The target is an M15 family peptidase from Bacteroidales.

Target sequence: MICTEGFAQNDFTISEVKTDTTLASLSVLHVNENGKTCKGVIICNKKIAKDLIDIFRNLYKARYPIHSIRPASEYGNDDERSMSDNNTSCYNPRRTRNGGLSKHARGMAVDVNPLWNPCIHISDRNAGLIEPKNAKRTRKSTPKEPRIDKNDLCYRLFIRHGFKWGGAWKSLKDYQHFEK

Starting binder sequence: MDNMTYEQLLALYRALRRSPNPDYDLMEEAVIAILEQGAPENMRYLVSGDFADDADAAAADADDEDRYRRRRRRRR

In silico complex, binder last:
């Protein structure tokens, strides 16, 4: 029997990405900061698809606020545009770091609520840069706009699934970022 | 940080960077306070000579406990 009252099983699915067989398309539910149930799409590496389904199902069950979950391609793979809209995303083939591909370029990293959880450059060559440029600067969590830290449900779910968190880095703090 | 002037914040940040054992949490607080005052470009001027090539950037990342075995910083 298919459960439809916002119950996770029928609304949390994995499907193929026909143009790239290393990727999967995840259909999920989330609750936004206004308490509204929304549908989301995550494009990710097949290797983490089951991890992400479980993580996002549990975030949904807990009514953890997520602003939006859309593929980076809806923003033209422009990470600043996606982050500025507070969009949770994974696969972005244009993401690079230090001349190489980032984990986002292989669908192995997720940015969660980037506007509320910025990447802050502390002591690297980009010190003083904040991403997105319009990021909320306070680290003070509220029920409607949670901040990811080691006590946060989102953090605990990702860590339980073996992800590493960018907020633990020292030369920059990438609070939105989880990678596997 | 609430009562520090911009010049005091920049001086604090510079002192923290020169420390042989930097307090990265306090450094972050200083950066956030500087960002709230809207002039982060002066921090980048202070660091511009420290990263002459990718090896210098990788060495900075290698001092991070959670990134110890990495050779490169992730860029967003």
């Amino acid at each position: 029997m298919i459960c439809t009252e916002g119950f996770a099983q029928n609304d949390f699915t994995i499907s193929e990405v026909k143009t790239d067989t290393t990727l999967a398309s995840l259909s999920v539910l989330h609750v936004n900061e206004n308490g509204k149930t929304c549908k989301g799409v995550i494009i990710c590496n097949k290797k983490i698809a089951k991890d992400l389904i479980d993580i996002f199902r549990n975030l949904y069950k807990a009514r953890y606020p997520i602003h939006s979950i859309r593929p980076a391609s809806e923003y033209g793979n422009d990470d600043e545009r996606s982050m500025s809209d507070n969009n949770t995303s994974c696969y972005n083939p244009r993401r690079t770091r230090n001349g190489g591909l980032s984990k986002h370029a292989r669908g192995m990293a997720v940015d969660v609520n980037p506007l509320w959880n910025p990447c802050i450059h502390i002591s690297d060559r980009n010190a003083g840069l904040i991403e997105p440029k319009n990021a909320k600067r306070t680290r003070k969590s509220t029920p409607k706009e949670p901040r990811i830290d080691k006590n946060d449900l989102c953090y605990r779910l990702f860590i339980r699934h073996g992800f590493k968190w960018g907020g633990a880095w020292k030369s920059l703090k990438d609070y939105q970022h989880f990678e596997k | 940080m609430d009562n520090m002037t911009y010049e005091q914040l920049l001086a604090l940040y510079r002192a923290l960077r020169r420390s042989p054992n930097p307090d990265y949490d306090l450094m972050e607080e200083a950066v956030i306070a500087i960002l709230e005052q809207g002039a982060p470009e002066n921090m980048r001027y202070l660091v511009s000579g420290d990263f002459a090539d990718d090896a210098d950037a990788a060495a900075a990342d290698a001092d991070d406990e959670d990134r110890y075995r990495r050779r490169r910083r992730r860029r967003r």

All structures and binding outcomes here are computational predictions, and none has been measured.

## Positions 25 and 72

The starting binder is our template, the design to beat. What happens if we change its aspartate 25 to glycine and arginine 72 to leucine? These only graze the target's Lys173 and Asn98, respectively.

The variant ranks worse and is dropped. Neither new residue holds a contact, and as the binder shifts, its Glu28 and Phe51 lose some packing. Glycine may loosen the second helix, though either change could be responsible.

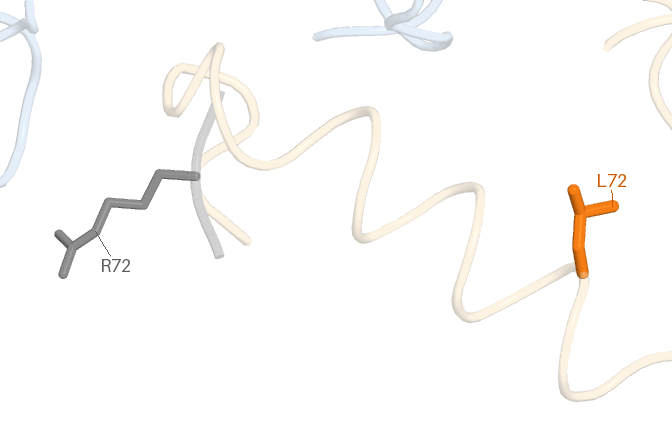
Arginine 72 to leucine, old side chain gray and new orange, with no target residue (otherwise blue) close enough to draw. The close-ups each come from a single predicted structure, whose polar contacts are dashed; a bond that most other predictions lack is treated as absent in the text.

## Positions 17, 28, 67 and 74

How does the binder respond to arginine 17 to leucine, glutamate 28 to glutamine, arginine 67 to phenylalanine and arginine 74 to isoleucine? Arg17 hydrogen-bonds to the backbone of target Ser123. Glu28 rests against target Ile122, Lys173 and Tyr175, hydrogen-bonding to the last. Arg67 has no lasting partner, while Arg74 meets target Arg97, Lys103, Trp169 and Glu179.

The predicted effect is strongly negative, and no reliable binding arrangement emerges. Leucine cannot make arginine's side-chain hydrogen bond, and glutamine removes a negative charge beside a lysine; either could contribute.

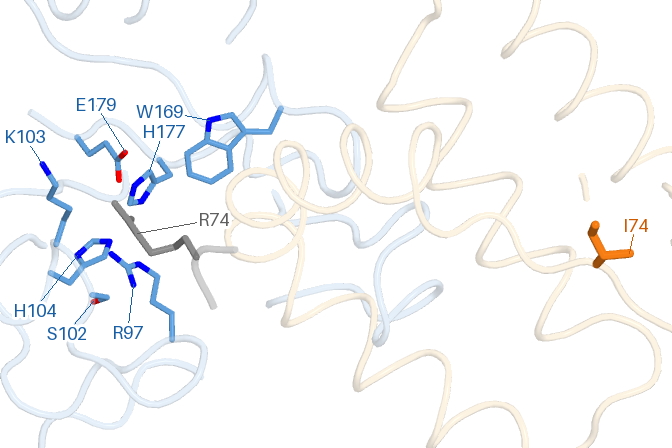
Arginine 74 to isoleucine, overlaid near target Arg97, Lys103, Trp169 and Glu179.

## Positions 35 and 51

What about leucine 35 to tyrosine and phenylalanine 51 to tyrosine? Leu35 leans on the target's Arg137, and Phe51 on its Ser123, Asp124 and Arg125.

This variant ranks better and becomes the template. In a different pose, Tyr35 lies against target Ile130 and Arg137 and hydrogen-bonds to the backbone of Lys133, while Tyr51 retains only Arg125. A ring with a polar tip plausibly suits the mixed surface facing position 35, though the two changes share the credit.

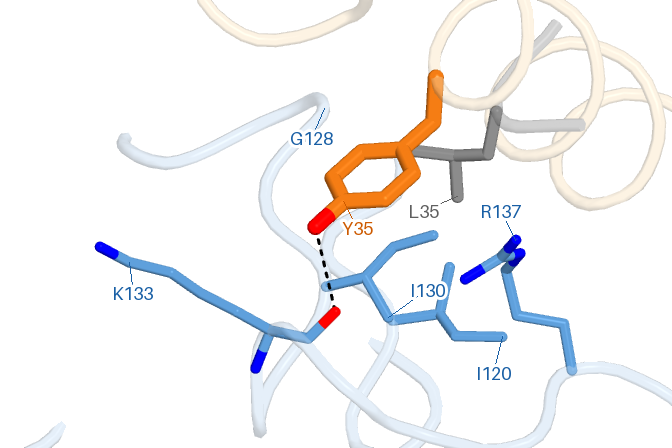
Leucine 35 to tyrosine, with target Ile130, Lys133 and Arg137.

## Positions 27, 32, 35 and 65

Where do methionine 27 to leucine, isoleucine 32 to valine, tyrosine 35 to leucine and glutamate 65 to alanine take us? Met27 touches target Ile122, Ile32 touches target Ile120 and Arg137, Tyr35 has the contacts just described, and Glu65 has none.

The predicted effect is negative, so the template stays. Leu27 keeps its partner, but Val32 hardly reaches its own. Leu35 touches target Ile130 and makes a backbone hydrogen bond to Arg137, losing the one to Lys133. The binder's Glu28 also loses a salt bridge to target Lys173. Smaller side chains probably fill this surface less well.

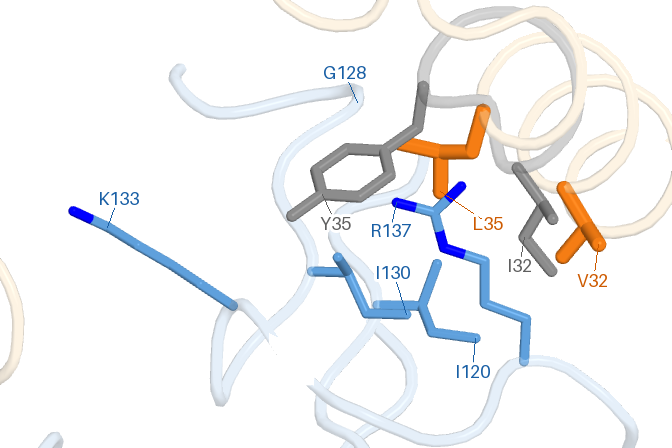
Tyrosine 35 to leucine and isoleucine 32 to valine, with target Ile120, Ile130, Lys133 and Arg137.

## Positions 31, 47 and 61

What follows from valine 31 to isoleucine, valine 47 to leucine and aspartate 61 to alanine? Val31 sits against the target's Gly128 and Val47 against its Asn126 and Ala127. Asp61 has no steady partner.

Here the predicted effect is positive, giving a new template. The binder adopts another pose, with Ile31 on target Ile122, Leu47 on target Ala127 and Ala61 free. Slightly larger hydrophobic side chains may fit these nonpolar spots more snugly.

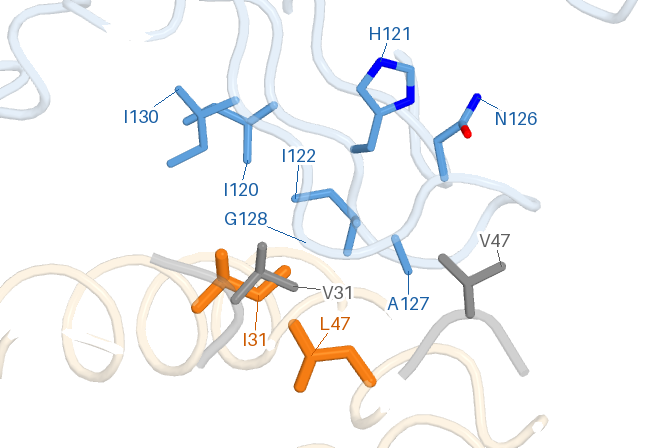
Valine 31 to isoleucine and valine 47 to leucine, with target Ile122, Ala127 and Gly128.

## Positions 13 and 24

Suppose we change tyrosine 13 to valine and tyrosine 24 to leucine: what then? Tyr13 hydrogen-bonds to the backbone of target Ile122, and Tyr24 lies along target Lys170 and Ser171.

The variant ranks far worse, with no dependable pose. Valine has no hydroxyl for that bond, and leucine lacks a flat ring to lay against lysine's long side chain. Either loss could explain the fall.

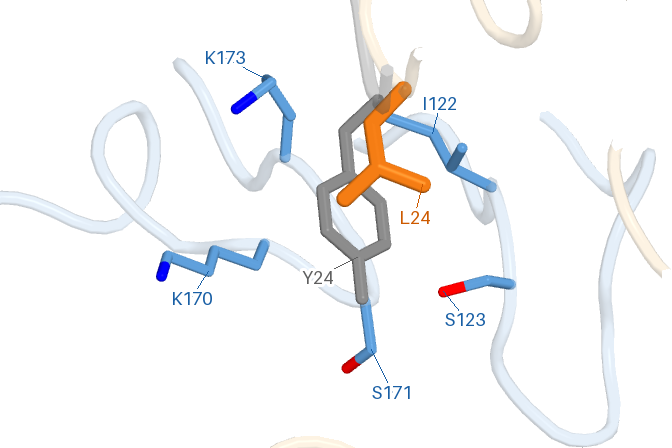
Tyrosine 24 to leucine, with target Lys170 and Ser171.

## Positions 6, 69, 70 and 73

None of these binder residues has a steady target contact. What do you expect from tyrosine 6 to phenylalanine, arginine 69 to aspartate, arginine 70 to glycine and arginine 73 to glycine?

The variant ranks better, and all four changes enter the template. The pose shifts, yet among the new residues only Asp69 even brushes the target, at Trp169. The contacts do not explain the gain.

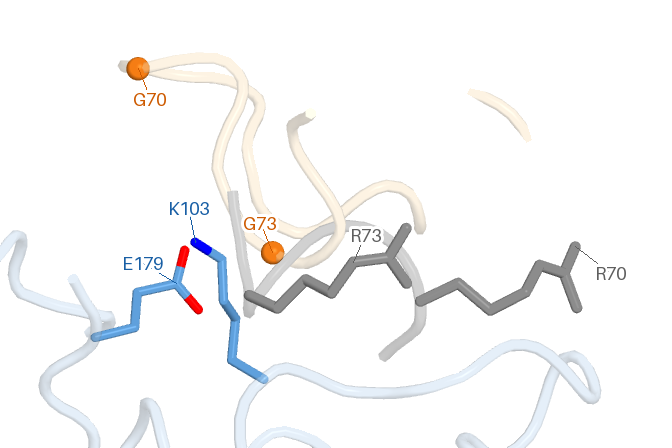
Arginine 73 to glycine and arginine 70 to glycine, overlaid near target Lys103 and Glu179.

## Positions 24, 31 and 74

How do tyrosine 24 to lysine, isoleucine 31 to leucine and arginine 74 to tyrosine fare? Tyr24 still covers target Lys170 and Ser171, Ile31 touches target Ile122 and Gly128, and Arg74 is now unengaged.

Their predicted effect is sharply negative, and the binder finds no convincing placement. Position 24 again loses its ring, this time putting a positive charge near a target lysine. Leucine's different branching may also fit position 31 poorly.

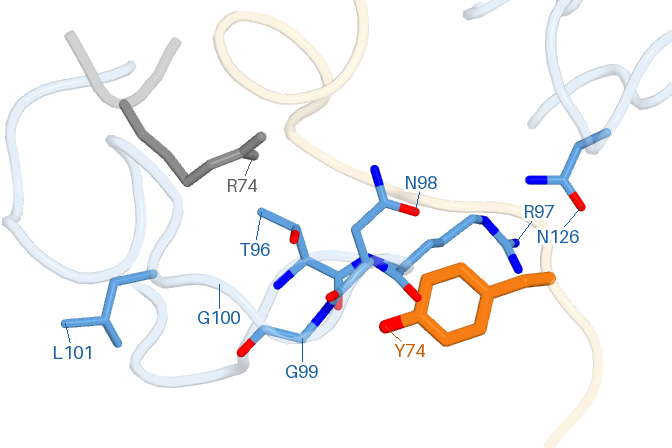
Arginine 74 to tyrosine, overlaid near target Thr96, Arg97 and Asn98.

## Positions 24, 28 and 75

What if we make tyrosine 24 to histidine, glutamate 28 to phenylalanine and arginine 75 to alanine? Tyr24 has the same partners, and Arg75 has none. Glu28 presses against target Ile120, Ile122 and Tyr175, hydrogen-bonds to Tyr175 and forms a salt bridge with Lys173.

This ranks far worse than the template. His24 touches target Ile122 and Lys170, and Phe28 touches target Ile120 and Arg139. Both polar links from position 28 vanish, as does a salt bridge from binder Glu36 to target Arg137. Hydrophobic packing seems a poor substitute for them.

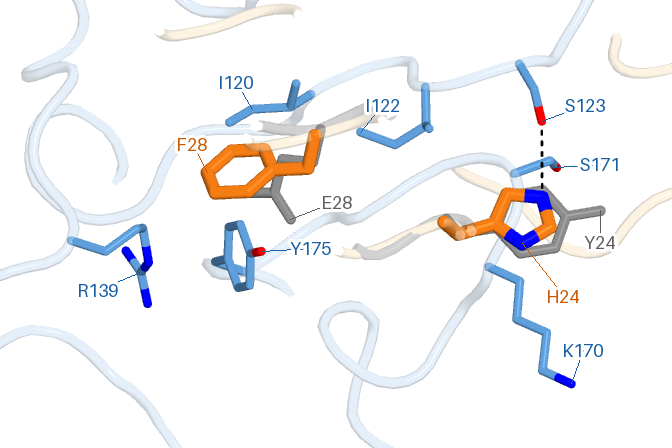
Glutamate 28 to phenylalanine and tyrosine 24 to histidine, with target Ile120, Arg139, Lys170 and Tyr175.

## Positions 44 and 72

Arg44 rests on the target's Gly128 and Leu129, while Arg72 is free. What comes of arginine 44 to histidine and arginine 72 to tyrosine?

The predicted effect is negative, and neither is kept. His44 preserves both partners and Tyr72 gains target Thr96 and Arg97, so these contacts offer no explanation.

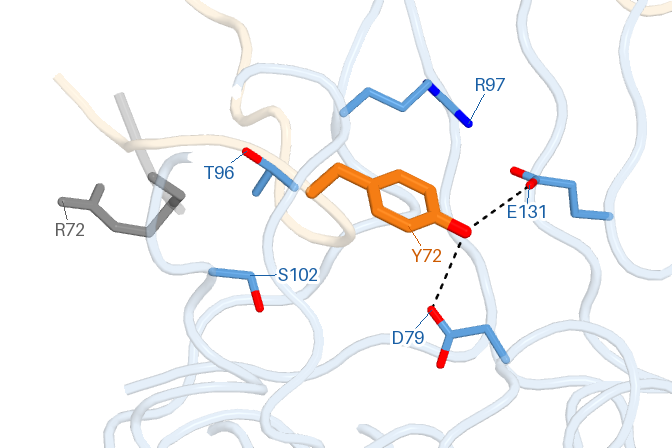
Arginine 72 to tyrosine, overlaid near target Thr96 and Arg97.

## Positions 60, 64 and 69

What would alanine 60 to leucine, aspartate 64 to serine and aspartate 69 to lysine do? Ala60 skims target Arg125, Asp69 skims target Trp169, and Asp64 has no lasting contact.

The predicted effect is neutral, leaving the template in place. Leu60 and Ser64 merely brush target Asp124 and Arg125, respectively, and Lys69 is free. These peripheral positions appear tolerant, even of a reversed charge.

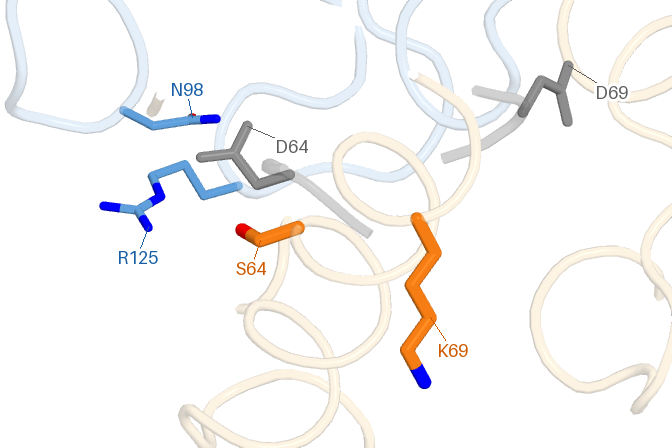
Aspartate 69 to lysine and aspartate 64 to serine, overlaid near target Asn98 and Arg125.

## Positions 28, 31, 36 and 60

Consider glutamate 28 to aspartate, isoleucine 31 to leucine, glutamate 36 to lysine and alanine 60 to arginine. On the target, Glu28 engages Lys173, Tyr175 and the two isoleucines, Ile31 meets Ile122 and Gly128, Glu36 pairs with Arg137, and Ala60 grazes Arg125. Which way does this go?

The variant ranks far worse, and the binder lands elsewhere. Asp28 now pairs with target Arg160, Leu31 meets Arg156, Lys36 reaches Lys61 and Ala62, and Arg60 touches Lys170. Aspartate may be too short for the original partners, and lysine would repel target Arg137.

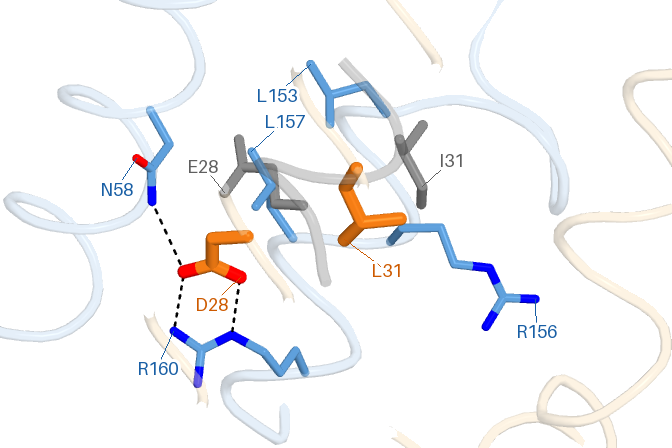
Glutamate 28 to aspartate and isoleucine 31 to leucine, overlaid near target Asn58, Arg156, Leu157 and Arg160.

## Positions 25 and 27

Asp25 now forms a salt bridge with target Lys173, and Met27 sits on target Ile122. How will aspartate 25 to glutamine and methionine 27 to tryptophan rank?

Far worse, with no trustworthy pose. Glutamine gives up the charge pairing, and rigid tryptophan may crowd a spot that flexible methionine fits.

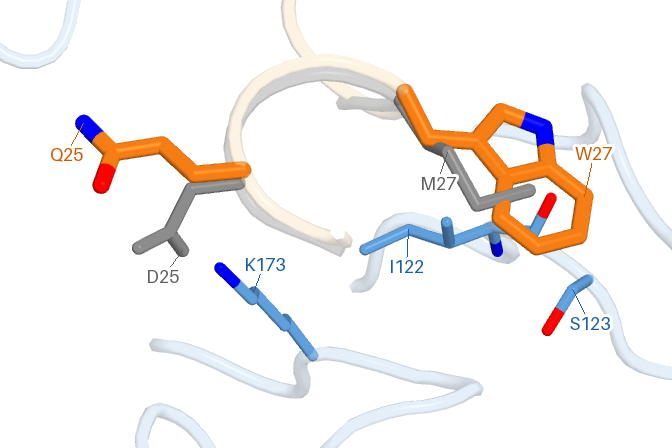
Methionine 27 to tryptophan and aspartate 25 to glutamine, overlaid near target Ile122, Ser123 and Lys173.

## Positions 35, 44, 49 and 66

What about tyrosine 35 to arginine, arginine 44 to tyrosine, glycine 49 to alanine and aspartate 66 to glutamate? Tyr35 covers target Gly128, Ile130 and Arg137 and hydrogen-bonds to the Gly128 backbone. Arg44 touches target Gly128 and Leu129; the other two are free.

The predicted effect is negative. Arg35 keeps target Ile130 and bonds to the Lys133 backbone, while Tyr44 keeps only Gly128. The binder's Glu36 trades its salt bridge for a hydrogen bond to target Thr138. A positive charge at position 35 may sit badly beside target Arg137.

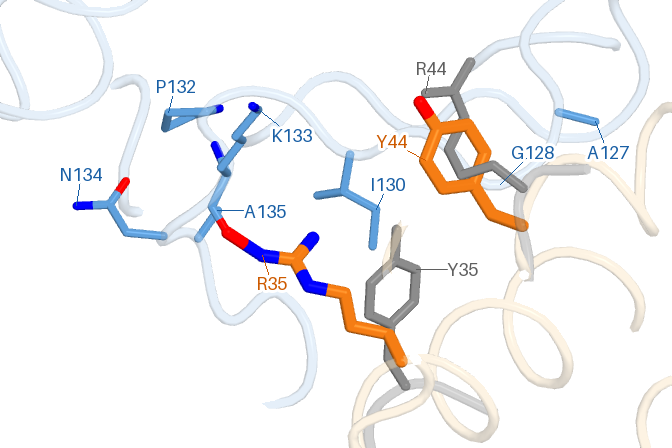
Tyrosine 35 to arginine and arginine 44 to tyrosine, with target Gly128, Ile130 and Lys133.

## Positions 48, 62 and 71

What happens with serine 48 to alanine, alanine 62 to glutamate and arginine 71 to histidine? Ser48 lightly touches target Arg125 and Ala127, and the others have no steady partners.

The variant ranks better and takes over as the template. None of the new residues holds a contact, but the pose shifts and binder Tyr68 gains target Leu172, so the benefit may be indirect.

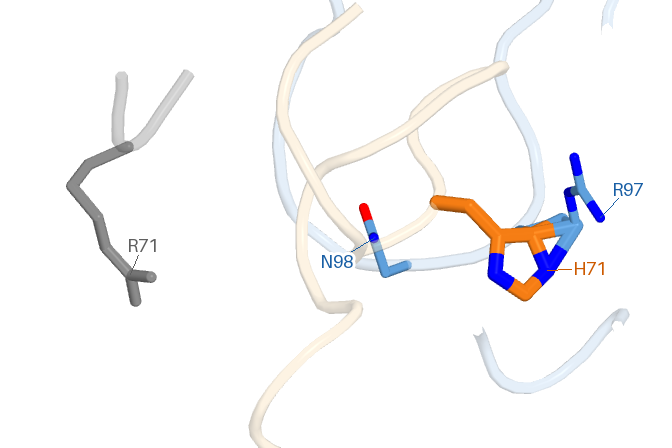
Arginine 71 to histidine, overlaid near target Arg97 and Asn98.

## Positions 19 and 44

Arg44 now hydrogen-bonds to target Asn126 as well as touching Gly128 and Leu129, while Ser19 is free. How do serine 19 to glutamine and arginine 44 to phenylalanine compare?

They rank worse. Gln19 stays free, and Phe44 touches all three target residues but cannot make the hydrogen bond. The binder's Ile32 and Tyr68 lose target Arg137 and Leu172, respectively.

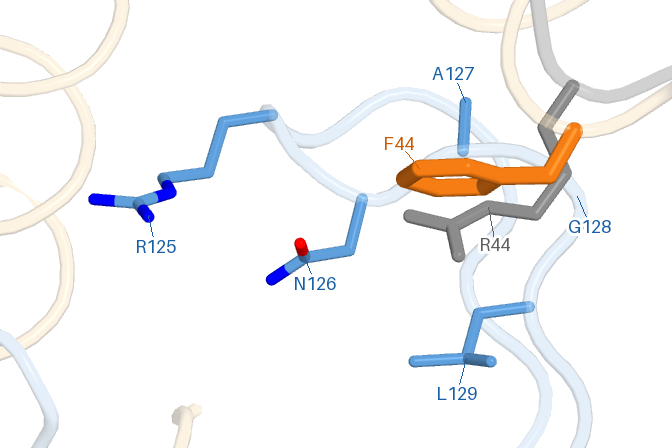
Arginine 44 to phenylalanine, with target Asn126, Gly128 and Leu129.

## Positions 44 and 55

And arginine 44 to phenylalanine with alanine 55 to proline? Arg44 starts with the same partners, and Ala55 has none.

The predicted effect is negative. Phe44 touches only target Gly128, Pro55 is free, and binder Tyr68 again loses target Leu172. Every ring tried at position 44 has accompanied a decline, suggesting that arginine's reach and flexibility suit this spot, although no variant changes it alone.

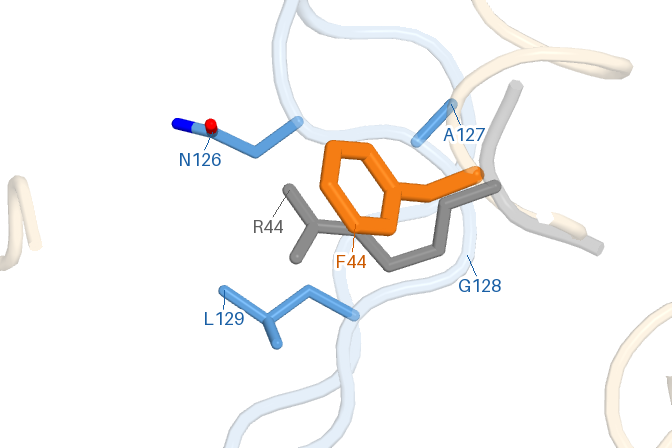
Arginine 44 to phenylalanine, with target Asn126, Ala127, Gly128 and Leu129.

## What the target wants

The best design is the template that gained Ala48, Glu62 and His71. It ranks far better than the start, with a confidently predicted interface.

Final binder sequence: MDNMTFEQLLALYRALRRSPNPDYDLMEEAIIAIYEQGAPENMRYLLAGDYADDADAAAAAEDDEDRYDGHRGRRR

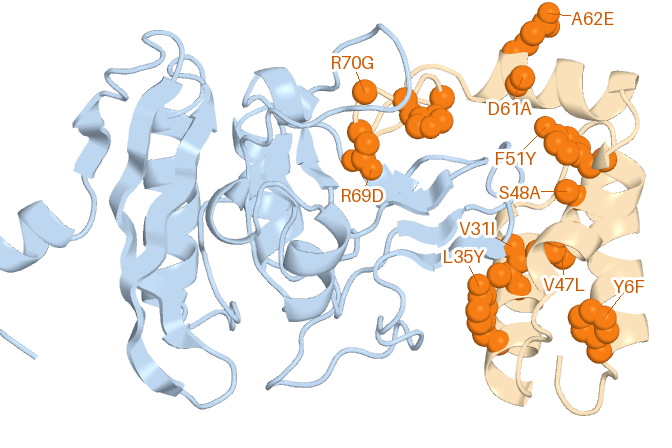
The final complex, target pale blue and binder pale orange, with side chains that differ from the start as orange spheres.

The predictions favor an interface centered on the binder's second helix, though grouped changes leave each residue's share uncertain. Acidic side chains meet the target's positive charges: Asp25 and Glu28 pair with target Lys173, and Glu36 with target Arg137. Glutamate at position 28 also reaches target Tyr175. Between these, hydrophobic Met27 and Ile31 cover target Ile122, and Ile32 rests on target Arg137. Tyrosines flank them, with Tyr24 on target Lys170 and Ser171, and Tyr35 across target Gly128, Ile130 and Arg137.

From the first helix, Tyr13 and Arg17 supply hydrogen bonds to the target backbone at Ile122 and Ser123. From the third, long, polar Arg44 reaches target Asn126, and hydrophobic Leu47 covers target Ala127. The fourth helix and tail appear more forgiving.

The predictions argue against removing the second helix's acidic charges, shortening Glu28, replacing the interface tyrosines, putting tryptophan at 27 or leucine at 31, and placing a ring at 44.